# Mutating a minibinder against a nuclear transport factor 2 family protein

The target is a nuclear transport factor 2 family protein from Pseudomonadota.

Target sequence: MYDSKKIIELVERYFDATYRGDVAQLRTVFDARATVVGEVNGQPYFKTIDEYLDGVASRKSPKEIGDNVVMELLALDVQGNIAIAKLHVRMLGFNYYNYFTIIRQRDTWLVITKTLTNVK

Starting binder: DDDDDDRLRREYDVETRRGRDYVLVVTVRREYLDDDDDDDDDRARFEFVATVSPRDGDRPRFIFVFRTETRDKRVSLEDVAEEAAELVAAVLR

The predicted pose of the binder on its target:
């Protein structure tokens, strides 16, 4: 169960950093090669991790506006040195679903892909 | 009838602070390593599936699938199920 605890902690760190808009903490969640891909309001979305984090830095965080958020880990499947996680994030007027692909690098678990969509 | 030497199923009630009633079902299976494992160091491997459903619901709200290993081969399926249930319950609180 030790690796599952580390991955759950990784997801919780993502939730906290996202809530606070903490770019430095968010950078610890993602592999430097990570991508953020999918769609927002039906429009294709693709960002490198650096572009994604610039976006986070450029807008008010949920904490700054007192947003009522939902942040839930819906599913986790860990196999060897990889994992997938399904997340539900309602924030800033959007109802997001995020699928994470996660890899182990040395002794650290990092998100390599965040795939997202929003729904009503 | 769900239990045997290689598989165990347990149900747990899970309480949330919002008063939601969930049923946590944990199924644990002992996974035997084959002869190609040159590592003779007493490893035991388990797979568990934990599903969390509303009591009145007909499908899971949350699903967790893990594999775990221990060097203590005397660890029982019940020990794994209890640890899995505690981990999942902590995520839900």
């Amino acid at each position: 169960m030790y690796d599952s605890k580390k991955i759950i902690e990784l997801v919780e760190r993502y939730f906290d950093a996202t809530y606070r808009g903490d770019v430095a903490q968010l950078r610890t969640v993602f592999d430097a090669r990570a991508t953020v891909v999918g769609e927002v309001n039906g429009q294709p979305y693709f960002k490198t991790i650096d572009e994604y984090l610039d976006g986070v830095a450029s807008r008010k965080s949920p904490k700054e506006i007192g947003d009522n958020v939902v942040m839930e880990l819906l599913a986790l499947d860990v196999q060897g040195n990889i994992a997938i996680a399904k997340l539900h994030v309602r924030m800033l007027g959007f109802n997001y679903y995020n699928y994470f692909t996660i890899i182990r690098q040395r002794d650290t678990w990092l998100v390599i892909t965040k795939t997202l969509t929003n729904v009503k | 009838d769900d239990d045997d030497d290689d598989r165990l199923r347990r149900e747990y009630d899970v309480e949330t602070r919002r008063g939601r009633d969930y049923v946590l079902v944990v199924t644990v299976r002992r996974e035997y390593l084959d002869d190609d494992d040159d590592d003779d160091d007493d490893r035991a491997r388990f797979e568990f599936v934990a599903t969390v459903s509303p009591r009145d619901g007909d499908r899971p709200r949350f699903i967790f699938v893990f594999r775990t290993e221990t060097r203590d081969k005397r660890v029982s399926l019940e020990d794994v199920a209890e640890e899995a249930a505690e981990l999942v319950a902590a995520v839900l609180r």

All structures and binding outcomes here are computed predictions, not measurements.

## I63Y

I63 sits on strand 4 of the starting binder, which has no reliable pose on the target. Is the I63Y mutant a better binder than the start?

Prediction: Yes, it is better, and it becomes the current lead. Y63 forms backbone hydrogen bonds with target L74 and L76, pairing strand with strand. These bonds do not require tyrosine, so they leave its advantage unexplained.

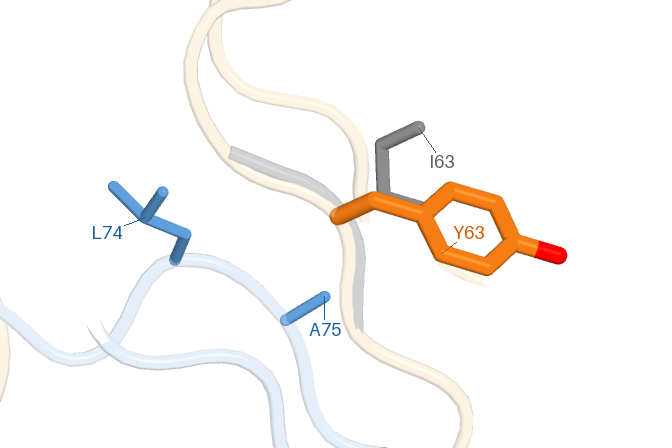
I63Y, with the old side chain in gray, the new one in orange and target L74 and A75 in blue. In every panel, a dashed line is a polar contact in that particular model; the discussion ignores those that don't recur across predictions.

## F62L

Binder F62, on strand 4, rests against target L73 and L74. Does F62L raise, lower or preserve binding?

Prediction: It lowers binding sharply. The mutant has no dependable pose, which suggests that this lead needs the larger aromatic side chain against the target's leucines.

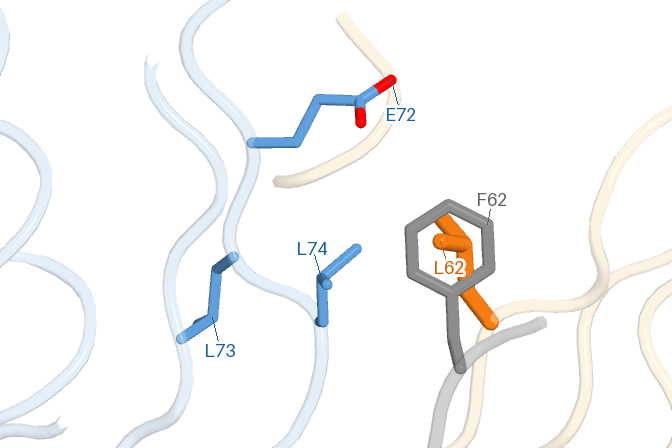
F62L beside target E72, L73 and L74.

## Y63V and F66G

On binder strand 4, Y63 pairs with the backbone of target L74 and L76, while F66 contacts target S4, L76 and V78. Is the double mutant stronger or weaker than the current lead?

Prediction: Weaker. No convincing pose emerges. Losing aromatic bulk may matter, but the effects of the two mutations cannot be separated.

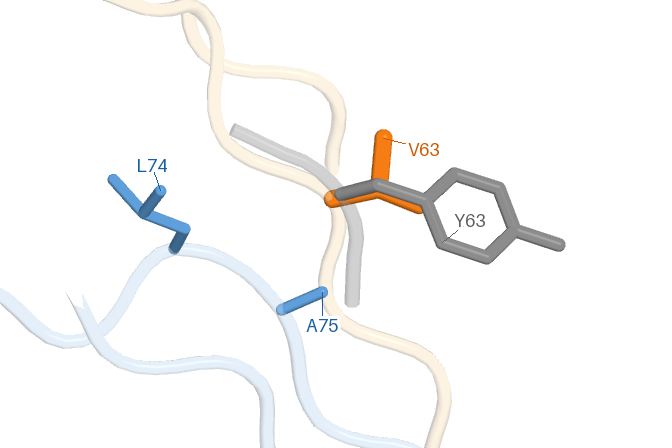
Y63V near target L74 and A75.

## R61G

Binder R61, on strand 4, forms a salt bridge with target E72. True or false: would R61G favor binding relative to the current lead?

Prediction: False; it strongly disfavors binding. The binder can no longer be placed reliably. Glycine removes the positive charge and makes the strand more flexible, and either could contribute.

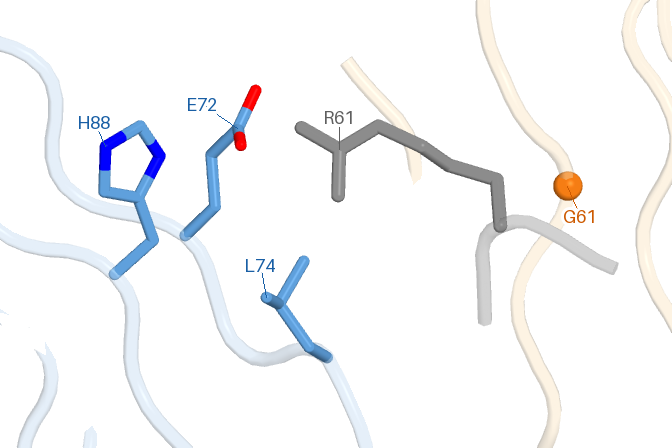
R61G with target E72, L74 and H88.

## F64V

Binder F64, also on strand 4, lies against target L73. Does F64V make a better binder than the current lead?

Prediction: No, a poorer one. The pose again becomes uncertain. Valine generally suits strands, but it may be too short to reach this hydrophobic surface.

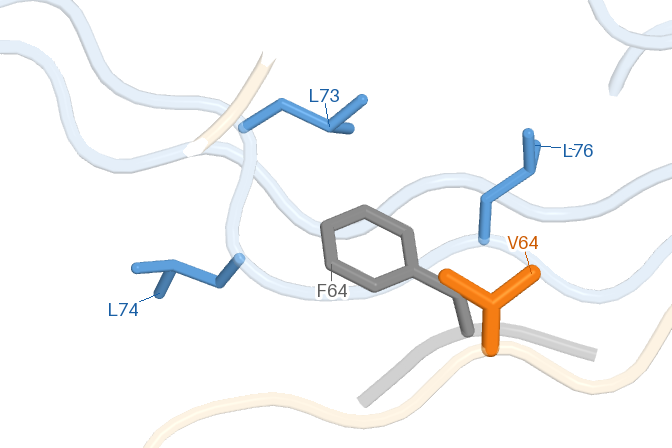
F64V beside target L73, L74 and L76.

## V65S, F66G and A90L

On binder strand 4, V65 pairs with the backbone of target L76 and V78 and touches D77, while F66 contacts target S4, L76 and V78. A90, on the binder's helix, has no lasting target contact. Do these mutations together raise, lower or preserve binding?

Prediction: They raise it greatly, and all three join Y63 in the current lead. S65 keeps the backbone pairing and adds a hydrogen bond to target D77. G66 only grazes target D77, V78 and Q79, and L90 brushes target I8 and E12.

The pose also shifts. Binder R61 now leans on target E72 and hydrogen bonds to the L73 backbone, and binder F62 reaches target A75. Binder F64 leaves target L73, and binder R67 loses a salt bridge to target D77 and a hydrogen bond to the V78 backbone. A hydroxyl plausibly suits the aspartate, and removing a ring may let the binder resettle, but no single mutation can take the credit.

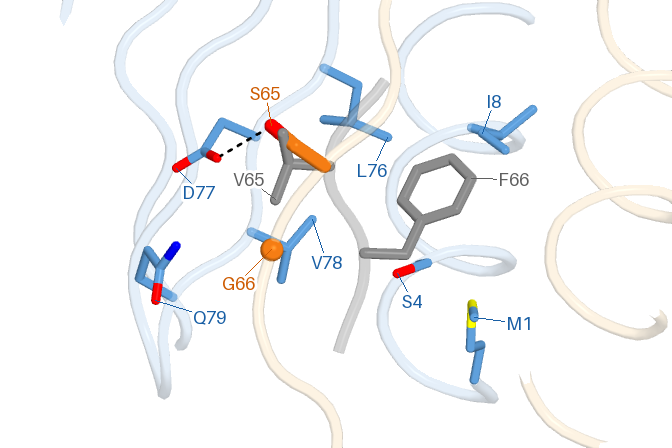
V65S and F66G among target M1, S4, I8, L76, D77, V78 and Q79.

## L90F

On the binder's helix, L90 only skims target I8 and E12. Is L90F stronger or weaker than the current lead?

Prediction: Neither; it binds about equally, so L90 stays. F90 settles against target I8, but binder L87 loses its contact with target S4, perhaps cancelling the gain.

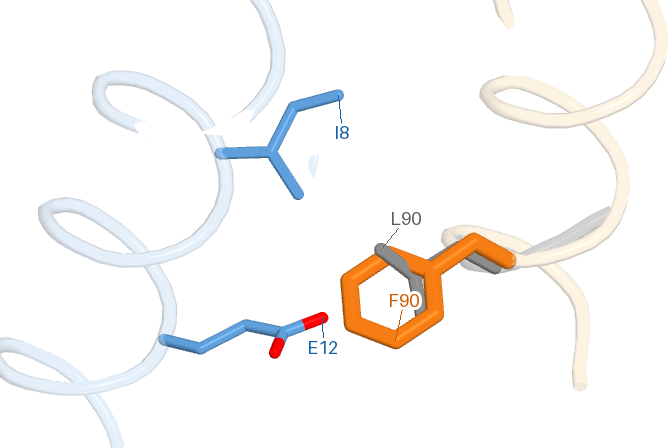
L90F near target I8 and E12.

## E83S

E83, on the binder's helix, rests on target M1 and hydrogen bonds to its backbone. True or false: would E83S favor binding?

Prediction: False; binding is essentially unaffected, and E83 stays. Serine still touches M1, though the hydrogen bond and binder A84's contact with M1 disappear. Both seem dispensable here.

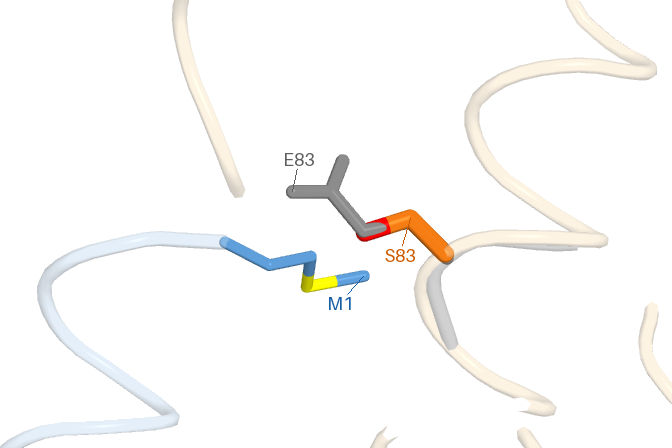
E83S beside target M1.

## R61K and L87S

Binder R61 meets target E72 through packing and a salt bridge, and hydrogen bonds to the L73 backbone. L87, on the binder's helix, nestles among target M1, S4, K5 and I8. Is this double mutant a better binder than the current lead?

Prediction: No, it is far poorer. K61 retains only the salt bridge, and S87 makes just a hydrogen bond to target S4. Binder F64, E83 and A84 lose interactions with target M1, although binder E86 and L90 gain contacts with target K5. Lost hydrophobic packing is a likely cause, but R61K may share the blame.

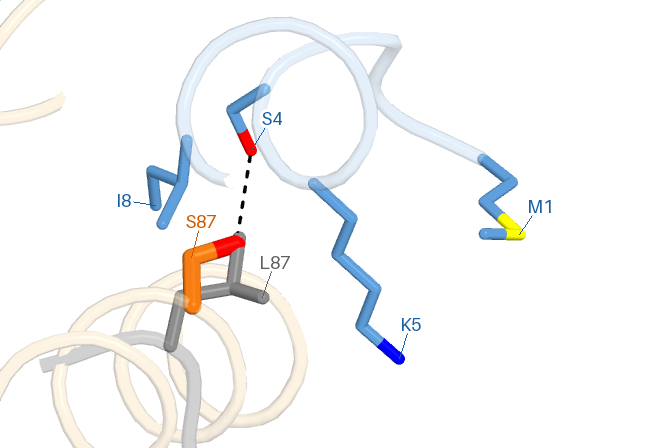
L87S among target M1, S4, K5 and I8.

## V52A and Y63I

V52, on binder strand 3, makes no persistent target contact. Binder Y63 pairs with the backbone of target L74 and L76 and touches A75. Do these mutations raise, lower or preserve binding?

Prediction: They raise it, and both enter the current lead. A52 likewise has no lasting contact, and I63 keeps the backbone bonds without touching A75. The contacts do not explain the gain, but tyrosine is apparently unnecessary in this setting.

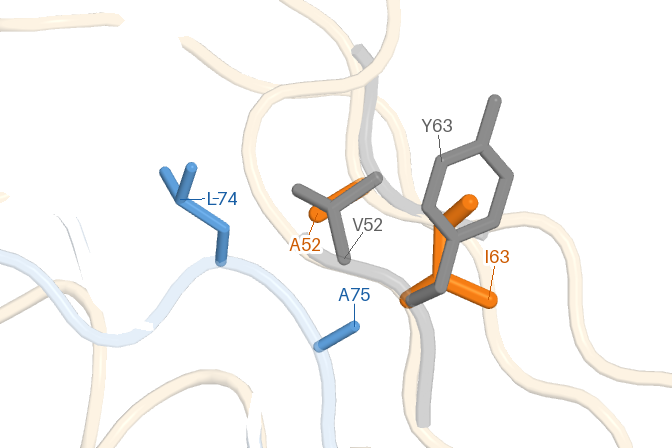
Y63I and V52A, with target L74 and A75.

## V75T

Binder V75 lies in a loop with no regular target contact. Is V75T stronger or weaker than the current lead?

Prediction: Neither; the two are comparable, and V75 stays. Threonine does not engage the target either, which probably explains why its added polarity matters little.

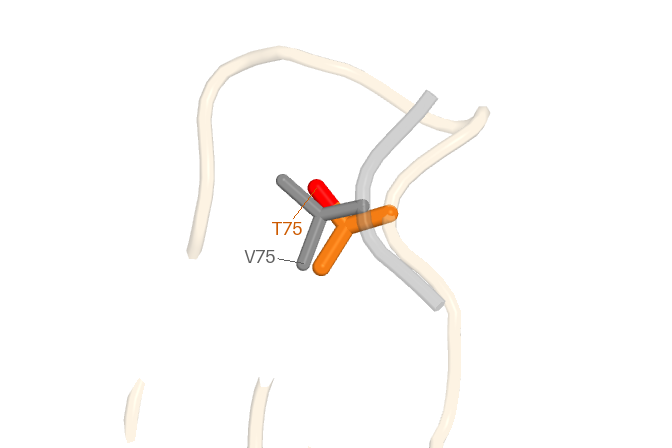
V75T, with no target residue close enough to be drawn.

## F64L

In the current lead, F64 on strand 4 contacts target M1, S4 and L76. True or false: would F64L favor binding?

Prediction: False; binding hardly changes, and F64 stays. Leucine holds only target L76, and binder A84 loses target M1. Reaching L76 may be enough. Leucine is longer than the valine tried earlier, though that mutant came from a different lead.

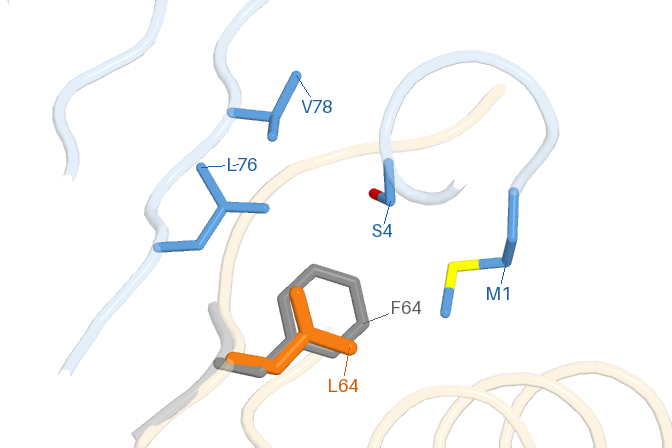
F64L with target M1, S4, L76 and V78.

## F62L

Binder F62 now spans target L73, L74, A75 and L76. Does F62L raise, lower or preserve binding in this lead?

Prediction: It roughly preserves binding, and F62 stays. Leucine still covers target L73 and L74. The same mutation was very costly earlier, so the remodelled interface probably depends less on this ring.

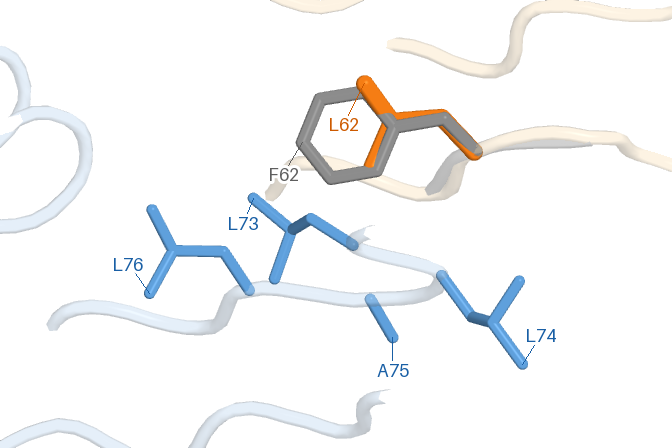
F62L along target L73, L74, A75 and L76.

## L87Q

Binder L87 fits against target M1 and the target's helical residues S4, K5 and I8. Is L87Q a better binder than the current lead?

Prediction: No, it is much poorer. Glutamine hydrogen bonds to target S4 and the K5 backbone. Binder P60 gains contact with target L74, and binder T68 bonds to the target M1 backbone, but binder R61 loses its hold on target E72 and L73. Polar bonds seem a poor substitute for leucine's packing, with effects that spread to the strand.

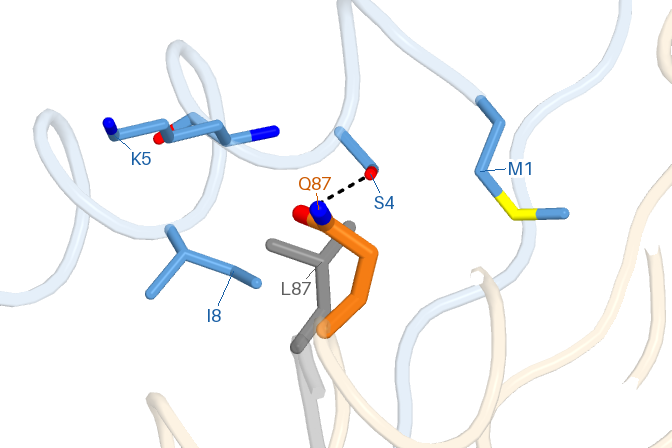
L87Q among target M1, S4, K5 and I8.

## R67T and V75T

R67, on binder strand 4, pairs with the backbone of target V78 and leans on Q79. The binder's loop residue V75 has no stable target contact. Is the double mutant stronger or weaker than the current lead?

Prediction: Neither; they are about level, and the lead is unchanged. T67 keeps the pairing and hydrogen bonds to target Q79, while T75 stays unengaged. The backbone at 67 probably matters more than the charge.

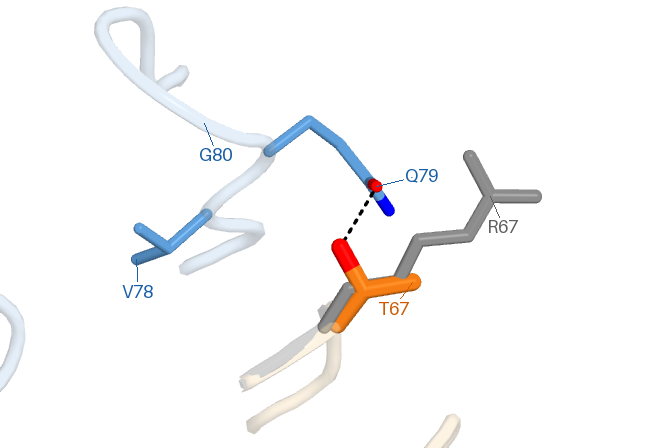
R67T near target V78, Q79 and G80.

## L87A

Binder L87 presses its branched side chain against target M1, S4, K5 and I8. True or false: would L87A favor binding?

Prediction: False; it disfavors binding. Alanine scarcely reaches target S4 and I8. Binder L90 picks up target K5, but binder F48, F64 and E83 lose interactions with target M1. Position 87 appears to need bulk as well as nonpolar character.

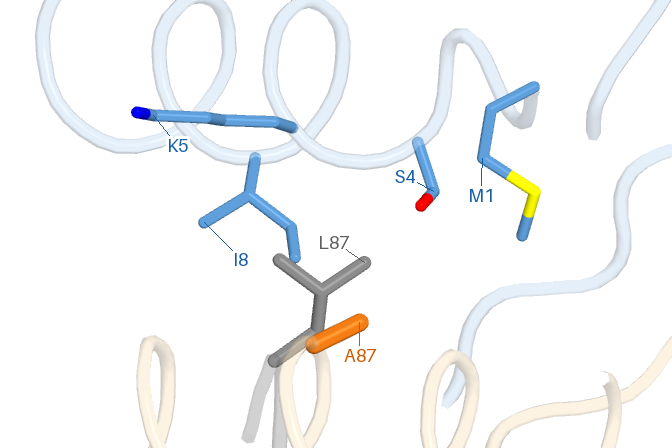
L87A among target M1, S4, K5 and I8.

## The final design: V52A, V65S, F66G and A90L

The best design comes from the V52A and Y63I mutant, which restores the original I63. It is predicted to bind far better than the start, with a confidently modelled interface.

Final sequence: DDDDDDRLRREYDVETRRGRDYVLVVTVRREYLDDDDDDDDDRARFEFVATASPRDGDRPRFIFSGRTETRDKRVSLEDVAEEAAELVALVLR

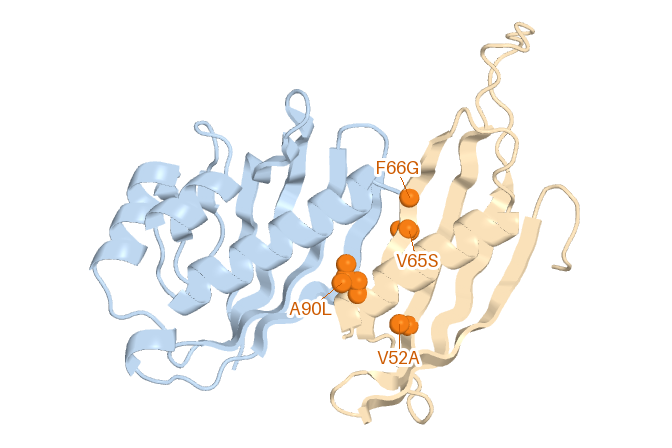
The final complex, with the target in pale blue, the binder in pale orange and side chains that differ from the start as orange spheres.

## What this target wants from a binder

The predictions favor a strand whose positions 63, 65 and 67 pair with the backbone of target L74, L76 and V78. Isoleucine or tyrosine can serve at 63, depending on context, and arginine or threonine at 67. Serine at 65 offers target D77 a hydrogen bond, though its benefit is seen only together with binder G66 and L90.

They also favor arginine at binder 61, facing target E72, and sizeable hydrophobic side chains at binder 62 and 64, where leucine matches phenylalanine in the final design. On the binder's helix, they favor leucine at 87, against target M1, S4, K5 and I8.

The predictions argue against small or polar residues at binder 87 and, at least in the early lead, against glycine at 61, leucine at 62 and valine at 64.